Side-chain replacements in a minibinder for ribosomal protein uL13

A tyrosine flanked by lysines and arginines marked the middle of the site on the target, large ribosomal subunit protein uL13. The 64-residue starting minibinder met this surface mainly through its first and third helices. All structures and effects on binding described here were computed, and nothing was measured in the laboratory.

Target sequence: MKTTFFNNIDGTKRKWWVIDAQGKVLGRLATLVAKILMGKHKKEWTPSEDMGDYVIVINADKIVLTGEKWEKKIYRWHSGYLGGLKEYKAIDLYKKDPRKLIYLAVKGMLPKNKTRKRRLARLRIFRGPEHNHHAQKPQKLEIGEDYKI

Starting binder sequence: DSLEREEKGFMLEVFLELLNEFEGELTGIEIQMVRDKFSELFDQGFDPEEIVDFLEEMIKEYEQ

The two are predicted to dock like this:
């Protein structure tokens, strides 16, 4: 049984979405995911409330980068205690963990404020076609060529 | 199962990075506290969003 420490802390009920990353361009997909995490996909959105939803991303291993980005795009972050600055070409980061590509792209598109941690905690990324959140009854979000909700 | 273990490992990795970014560089003791508590709460079925809030408060109280 799963229970919550902080029952409905912000008073907002959140939906769960499933997005298939297969064949999707990383930057465009990340923009859409960030909008959902912020709640900007909702017509009633207001900046005074955190109206974001949960996003499940499947098939992260089939994400697309266009042009020369696999060799030219560099991802940088601080790993903390012992690692200092981490720096990888997109292709090398993909070999390590393709989920990190999507995570870092989305993280970079969220405002750097106190809510970013909670928004990123609502992002659940899986390498392949399966996920383990069926109990939350997530809705599949079909993404067309225009990447619009 | 394997999906749950993989999710747990990934979320722990990114939570450590997030906490280190916002709370300052964590000590080895603080890192171990985060690892132990994250695993305990995750295995009890708490949602990662709830876990990250708890870990943040735990570190703030420890550093006082």
């Amino acid at each position: 049984m799963k229970t919550t420490f902080f029952n409905n802390i912000d008073g907002t009920k959140r939906k769960w979405w499933v997005i298939d990353a297969q064949g999707k361009v990383l930057g465009r997909l990340a923009t859409l995911v960030a909008k959902i995490l912020m709640g900007k996909h909702k017509k009633e959105w207001t900046p005074s409330e955190d109206m974001g939803d949960y996003v499940i991303v499947i098939n992260a291993d089939k994400i697309v980068l266009t042009g020369e980005k696999w060799e030219k795009k560099i991802y940088r972050w601080h790993s903390g205690y012992l690692g200092g600055l981490k720096e990888y070409k997109a292709i090398d980061l993909y070999k390590k963990d393709p989920r990190k590509l999507i995570y870092l792209a989305v993280k970079g598109m969220l405002p750097k404020n106190k809510t970013r941690k909670r928004r990123l905690a609502r992002l659940r990324i899986f390498r392949g076609p399966e996920h383990n959140h069926h109990a939350q009854k997530p809705q599949k979000l079909e993404i067309g060529e225009d990447y619009k909700i | 199962d394997s999906l749950e273990r993989e999710e747990k490992g990934f979320m722990l990795e990114v939570f450590l990075e997030l906490l280190n970014e916002f709370e300052g560089e964590l000590t080895g003791i603080e890192i171990q506290m985060v690892r132990d508590k994250f695993s305990e709460l995750f295995d009890q079925g708490f949602d990662p969003e709830e876990i990250v809030d708890f870990l943040e408060e735990m570190i703030k109280e420890y550093e006082q």

The first design made the replacement Leu3Phe in the starting binder, the initial running best. Leu3, early in helix 1, had rested against the target loop bearing Glu130, His131 and Asn132. Predicted affinity decreased sharply. The binder could not be placed reliably, perhaps because a rigid ring was too large for the leucine's niche.

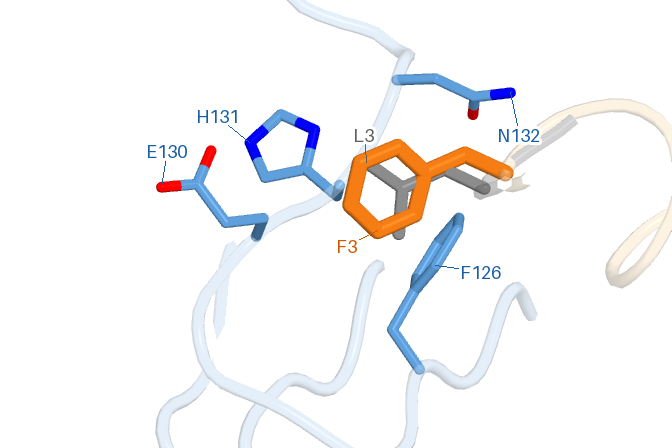
Leu3Phe near target Phe126, Glu130, His131 and Asn132, with the old side chain in gray, the new one in orange and target residues in blue. Here and below, any dashes link polar atoms that lie close in one sampled model; the text counts only contacts that most of the models share.

Phe54Ile changed a helix 3 residue that had leaned on target Phe5 and Phe6. The replacement was predicted to be neutral and was not kept. Isoleucine made no lasting contact with the target, which suggested that this aromatic pairing was dispensable.

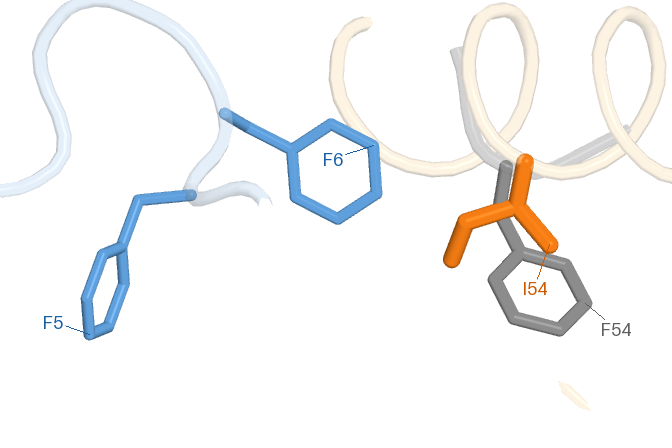
Phe54Ile beside target Phe5 and Phe6.

Asp47Trp and Glu49His came together. Binder Asp47, in the loop before helix 3, had formed a salt bridge with target Arg124, while binder Glu49 had paired with target Arg118 and Arg122 and hydrogen-bonded to target Tyr54. The design ranked far lower than the running best and yielded no dependable complex. Losing carboxylates beside the arginines was a plausible cause, though neither replacement could be blamed alone.

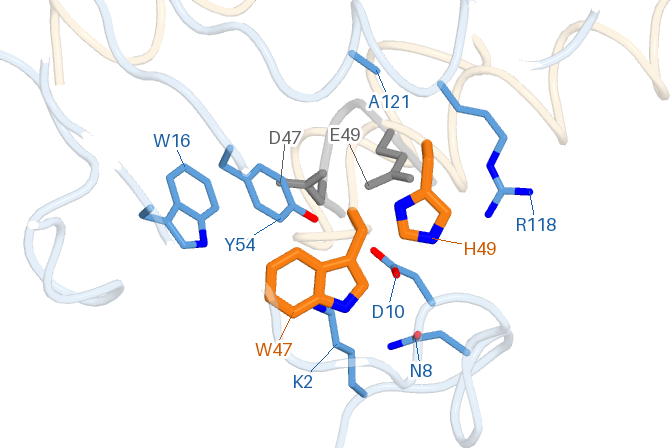
Asp47Trp and Glu49His among target residues including Trp16, Tyr54, Arg118 and Ala121.

The next design combined Phe10Glu with Glu49Val. Binder Phe10 had nestled among target Asp97, Arg99, Lys100 and the central tyrosine, Tyr103, and binder Glu49 had the partners just described. The pair scored far below the running best, and its binding geometry was uncertain. Burying a charge in place of a ring, giving up salt bridges, or both could have been responsible.

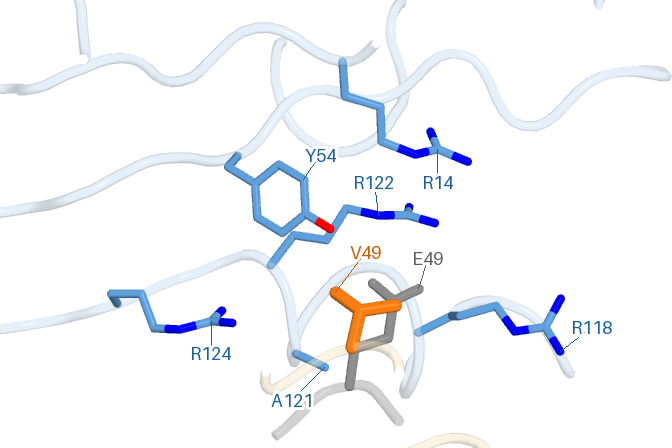
Glu49Val with target residues including Tyr54, Arg118, Arg122 and Arg124.

Glu56Phe altered a helix 3 glutamate that had lain against target Lys117 and formed a salt bridge with it. Predicted affinity increased, and this design became the running best. The ring also lay against Lys117, while binder Phe22 lost touch with that lysine and binder Phe46 reached target Phe6. Lysine has a long hydrocarbon stem, and covering it may have been worth more than an exposed charge pair.

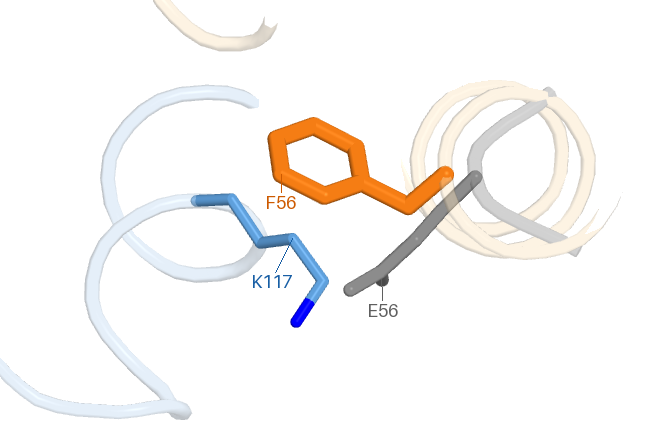
Glu56Phe beside target Lys117.

Glu6Trp and Glu21Arg were then made at opposite ends of helix 1. Binder Glu6 had shared a backbone hydrogen bond with target Arg99, and binder Glu21 had formed salt bridges with target Lys107, Lys112 and Arg116. The result was a much poorer predicted binder, with no trustworthy placement. An arginine facing that basic cluster was probably repelled, but its effect could not be separated from the tryptophan's.

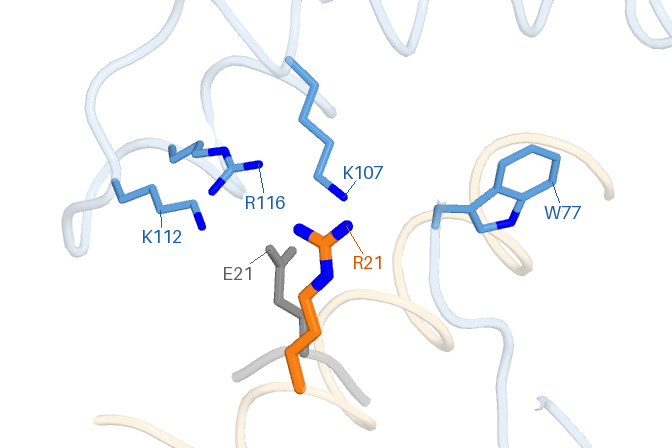
Glu21Arg laid onto the earlier design's pose, with target Trp77, Lys107, Lys112 and Arg116.

Asn20Thr replaced a residue late in helix 1 that had touched target Gly80. It was predicted to be strongly deleterious. No reliable complex emerged, and the modest original contact did not explain so large a loss. Threonine branches close to the backbone and may have suited the helix or the neighboring target loop poorly.

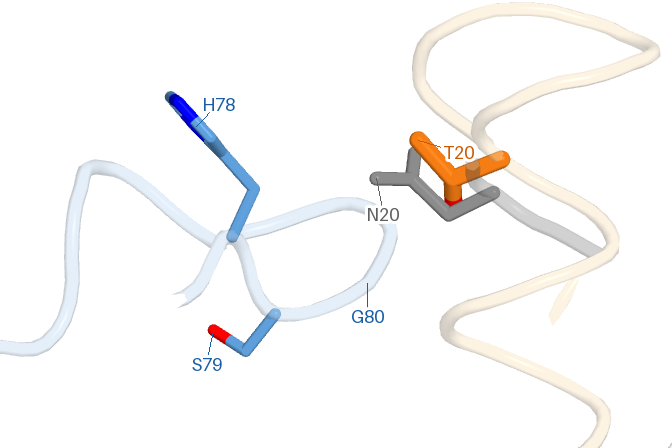
Asn20Thr superimposed on the earlier design's pose, near target His78, Ser79 and Gly80.

Glu21Asp shortened the binder side chain that had bridged to target Lys107, Lys112 and Arg116. This design ranked lower than the running best. Aspartate held only Lys107, and new contacts from binder Glu6 to target Arg99 and Arg127 evidently did not compensate. With the charge unchanged, the likely shortcoming was reach.

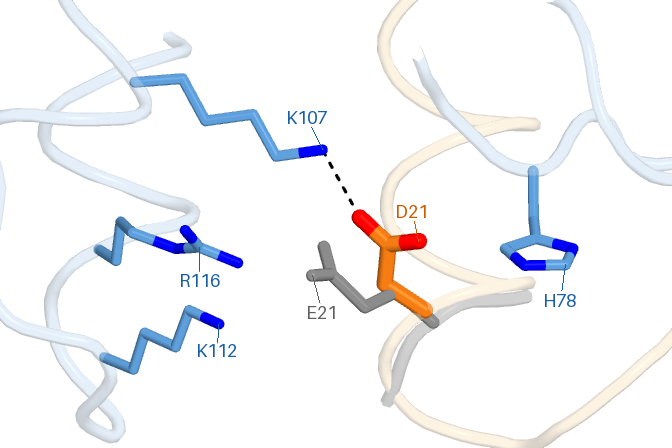
Glu21Asp with target His78, Lys107, Lys112 and Arg116.

Phe54Ile was tried again, now in the binder carrying Phe56, where Phe54 only grazed target Phe6. It scored above the running best and was carried forward. Isoleucine again found no steady partner, and contacts from binder Phe46 to target Phe6 and from binder Glu49 to target Arg118 disappeared. The interface did not explain the gain, but the differing outcomes of this replacement suggested that its value depended on its neighbors in helix 3.

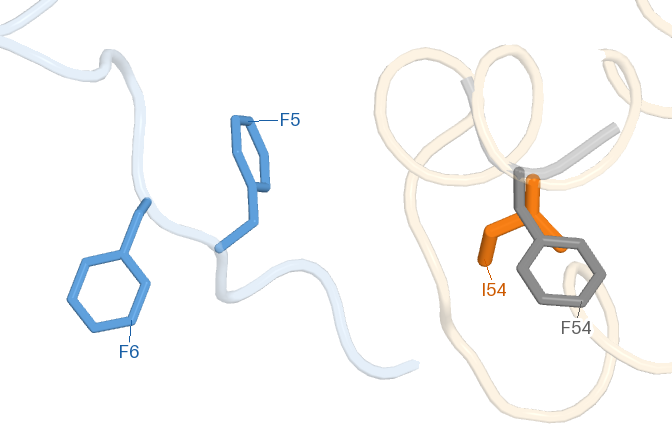
Phe54Ile in the Phe56-containing binder, beside target Phe5 and Phe6.

Pro48Leu changed the start of helix 3, where proline had rested on target Arg124. Predicted affinity stayed about level, so the running best kept its proline. Leucine met the same arginine, and binder Glu49 regained contact with target Arg118. Either nonpolar side chain seemed adequate here.

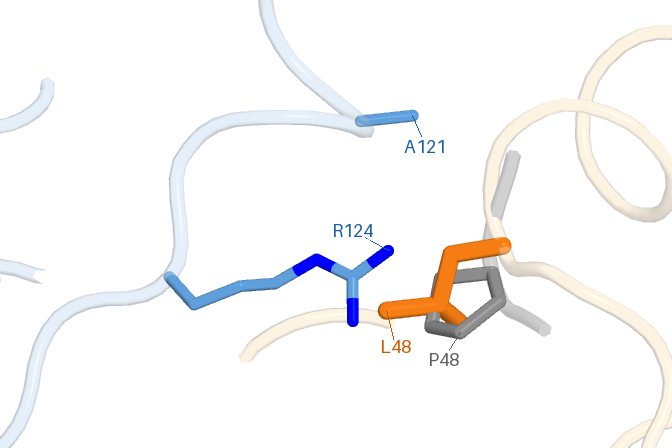
Pro48Leu beside target Ala121 and Arg124.

Met11Tyr replaced a helix 1 residue that had sat against target Ala121. The design ranked far lower and could not be positioned with confidence. A flexible methionine probably fitted close to the target helix in a way that a stiff, hydroxyl-bearing ring could not.

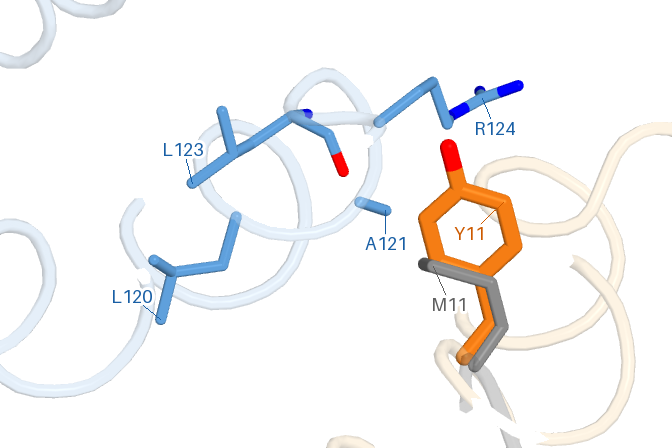
Met11Tyr overlaid on the earlier design's pose, with target Leu120, Ala121, Leu123 and Arg124.

Glu17Asp shortened a helix 1 acid that had touched target Trp77 and Ser79, hydrogen-bonded to that tryptophan and paired with target Lys100. The replacement was predicted to be beneficial and joined the running best. Aspartate formed a salt bridge with target Lys107 instead, lay against target Trp77 and Tyr103, and hydrogen-bonded to that tyrosine and the backbone of target His78. Nearby, binder Glu13 gave up target Lys100 for Trp77 and no longer sat near the like charge of target Asp97. The shorter side chain apparently put its carboxylate where it could link the target's loop and helix.

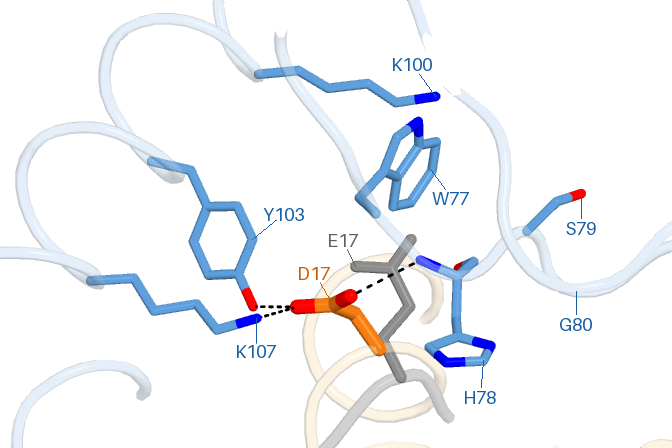
Glu17Asp among target residues including Trp77, His78, Lys100, Tyr103 and Lys107.

Phe15Ala removed a helix 1 ring that had covered target Ala121. Predicted affinity decreased. The new alanine made no consistent target contact, and binder Val52 lost target Lys117, although binder Met11 and Glu49 picked up contacts nearby. A residue as small as the target's alanine probably needed a large partner to fill the space above it.

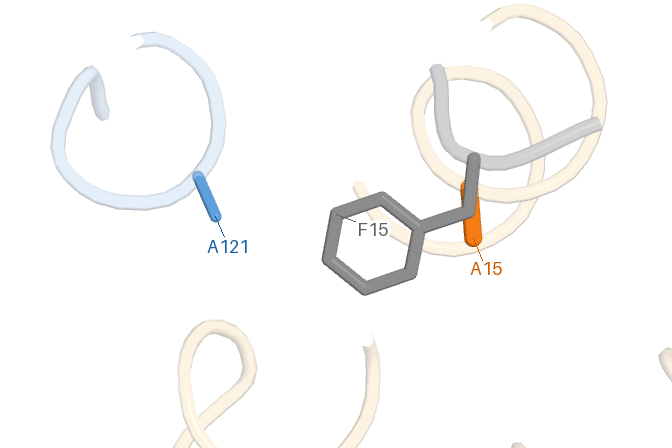
Phe15Ala opposite target Ala121.

Phe22Glu was combined with Pro48Leu. Binder Phe22, at the end of helix 1, had no stable target partner by this stage, and binder Pro48 still rested on target Arg124. The design ranked higher, and both replacements entered the running best. Glu22 formed a salt bridge with target Arg116, while Leu48 kept the proline's contact. Since Pro48Leu alone had been neutral, the new charge pair was the likelier contributor, though Phe22Glu was never tried by itself.

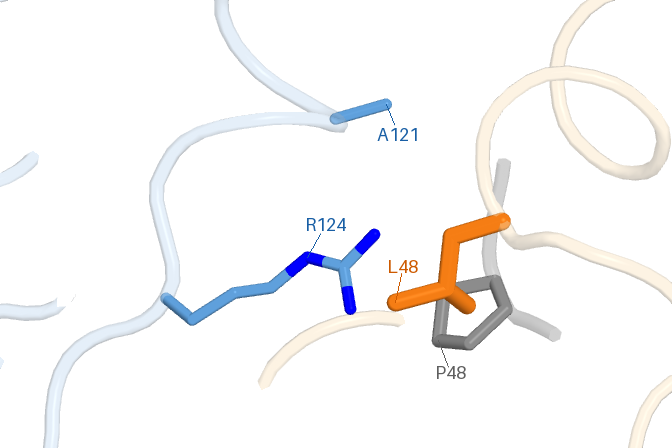
Pro48Leu in the paired design, with target Ala121 and Arg124.

Glu21Ile put a nonpolar side chain in place of the binder acid that had engaged target Lys107, Lys112 and Arg116. It scored far below the running best. Isoleucine touched only target His78, and the position's salt bridges were gone. Together with the milder loss from aspartate, this suggested that both charge and length mattered.

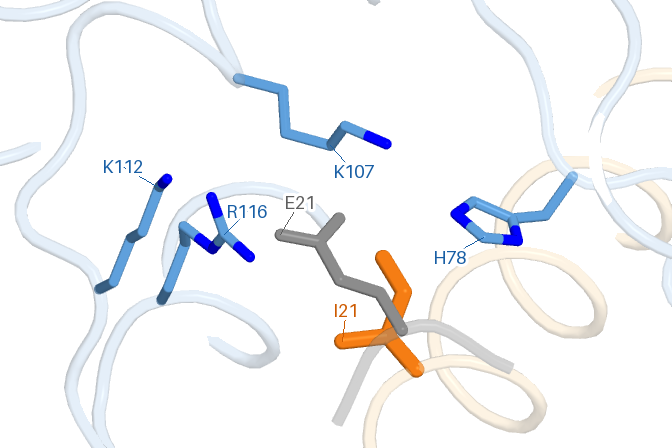
Glu21Ile with target His78, Lys107, Lys112 and Arg116.

Asp53Leu changed a helix 3 residue that had lain against target Arg118 and paired with its charge. The effect was predicted to be neutral, and aspartate was retained. Leucine preserved the packing, while binder Glu49 took over the salt bridge to Arg118, which may have offset the missing acid.

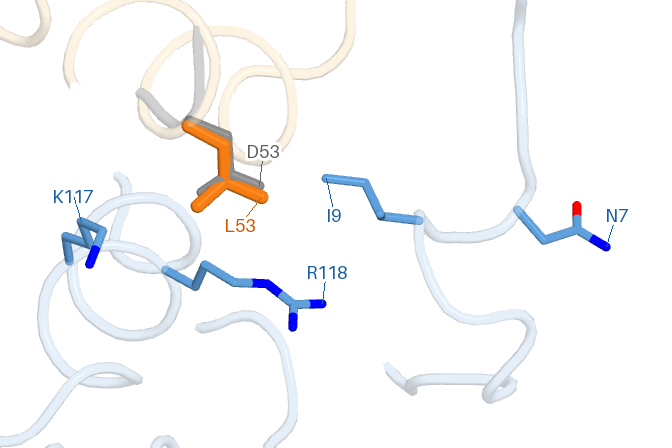
Asp53Leu near target Asn7, Ile9, Lys117 and Arg118.

Glu49Lys reversed the charge of the helix 3 residue that had hydrogen-bonded to target Tyr54 and formed a salt bridge with target Arg122. Predicted affinity decreased steeply. Lysine merely brushed target Arg118, Ala121 and Arg122. Binder Asp47 engaged target Tyr54 and Arg124, but across the interface binder Asp17 lost its hold on target Trp77 and His78. Repulsion from the arginines may have shifted the whole binder.

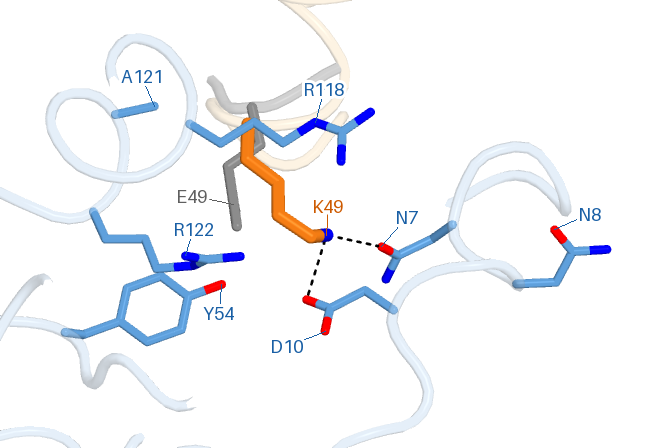
Glu49Lys with target residues including Tyr54, Arg118, Ala121 and Arg122.

Leu48Glu placed an acid where the binder's leucine had leaned on target Arg124. This was a poorer predicted binder than the running best. Glutamate kept the packing and added a salt bridge to that arginine, but packing was lost between binder Phe10 and target Asp97 and between binder Glu49 and target Tyr54. The arginine already had a partner in binder Glu7, so another carboxylate may not have repaid the cost of shedding its water.

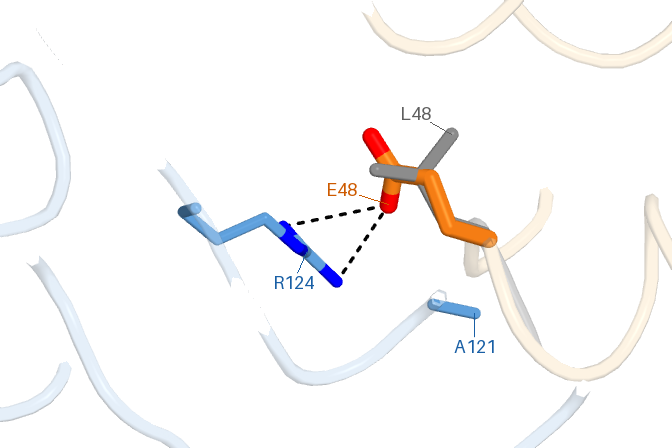
Leu48Glu beside target Ala121 and Arg124.

The best design overall carried Glu17Asp, Phe22Glu, Pro48Leu, Phe54Ile and Glu56Phe. It ranked far higher than the starting binder, and its interface was predicted with confidence.

Final binder sequence: DSLEREEKGFMLEVFLDLLNEEEGELTGIEIQMVRDKFSELFDQGFDLEEIVDILFEMIKEYEQ

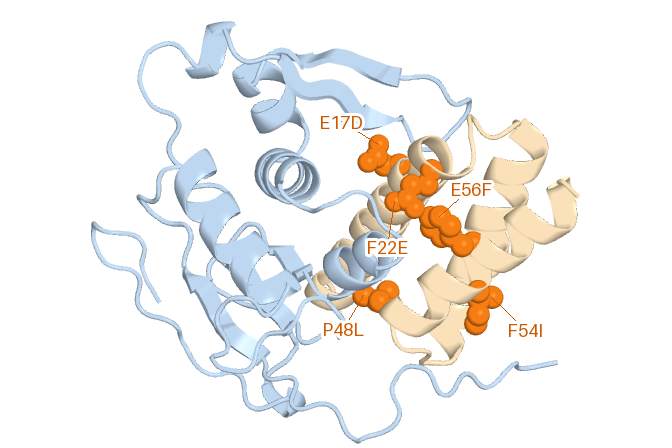
The whole final complex, with the target in pale blue, the binder in pale orange and the side chains that differ from the start as orange spheres.

The predictions favored a binder that laid nonpolar side chains along the target's helices and surrounded them with well-placed acids. In helix 1, binder Phe10 and Val14 covered target Tyr103, a flexible Met11 and a large Phe15 covered target Ala121, and Leu3 fitted the loop around target His131. The preferred binder acids were a short Asp17 between target Trp77, Tyr103 and Lys107, a longer Glu21 reaching target Lys107, Lys112 and Arg116, Glu49 at target Tyr54 and Arg122, and probably Glu22 beside target Arg116. Binder Glu7, Val14 and Leu18 also sat in the interface but were never varied.

In helix 3, the predictions favored phenylalanine at binder position 56 against target Lys117, isoleucine at 54 once that ring was present, and a nonpolar residue at 48, while position 53 accepted aspartate or leucine. They disfavored aromatic rings at binder positions 3 and 11, alanine at 15, threonine at 20, shortening or removing the acid at 21, a positive charge at 49 and glutamate at 48. Even on this basic surface, an added salt bridge did not always raise predicted affinity.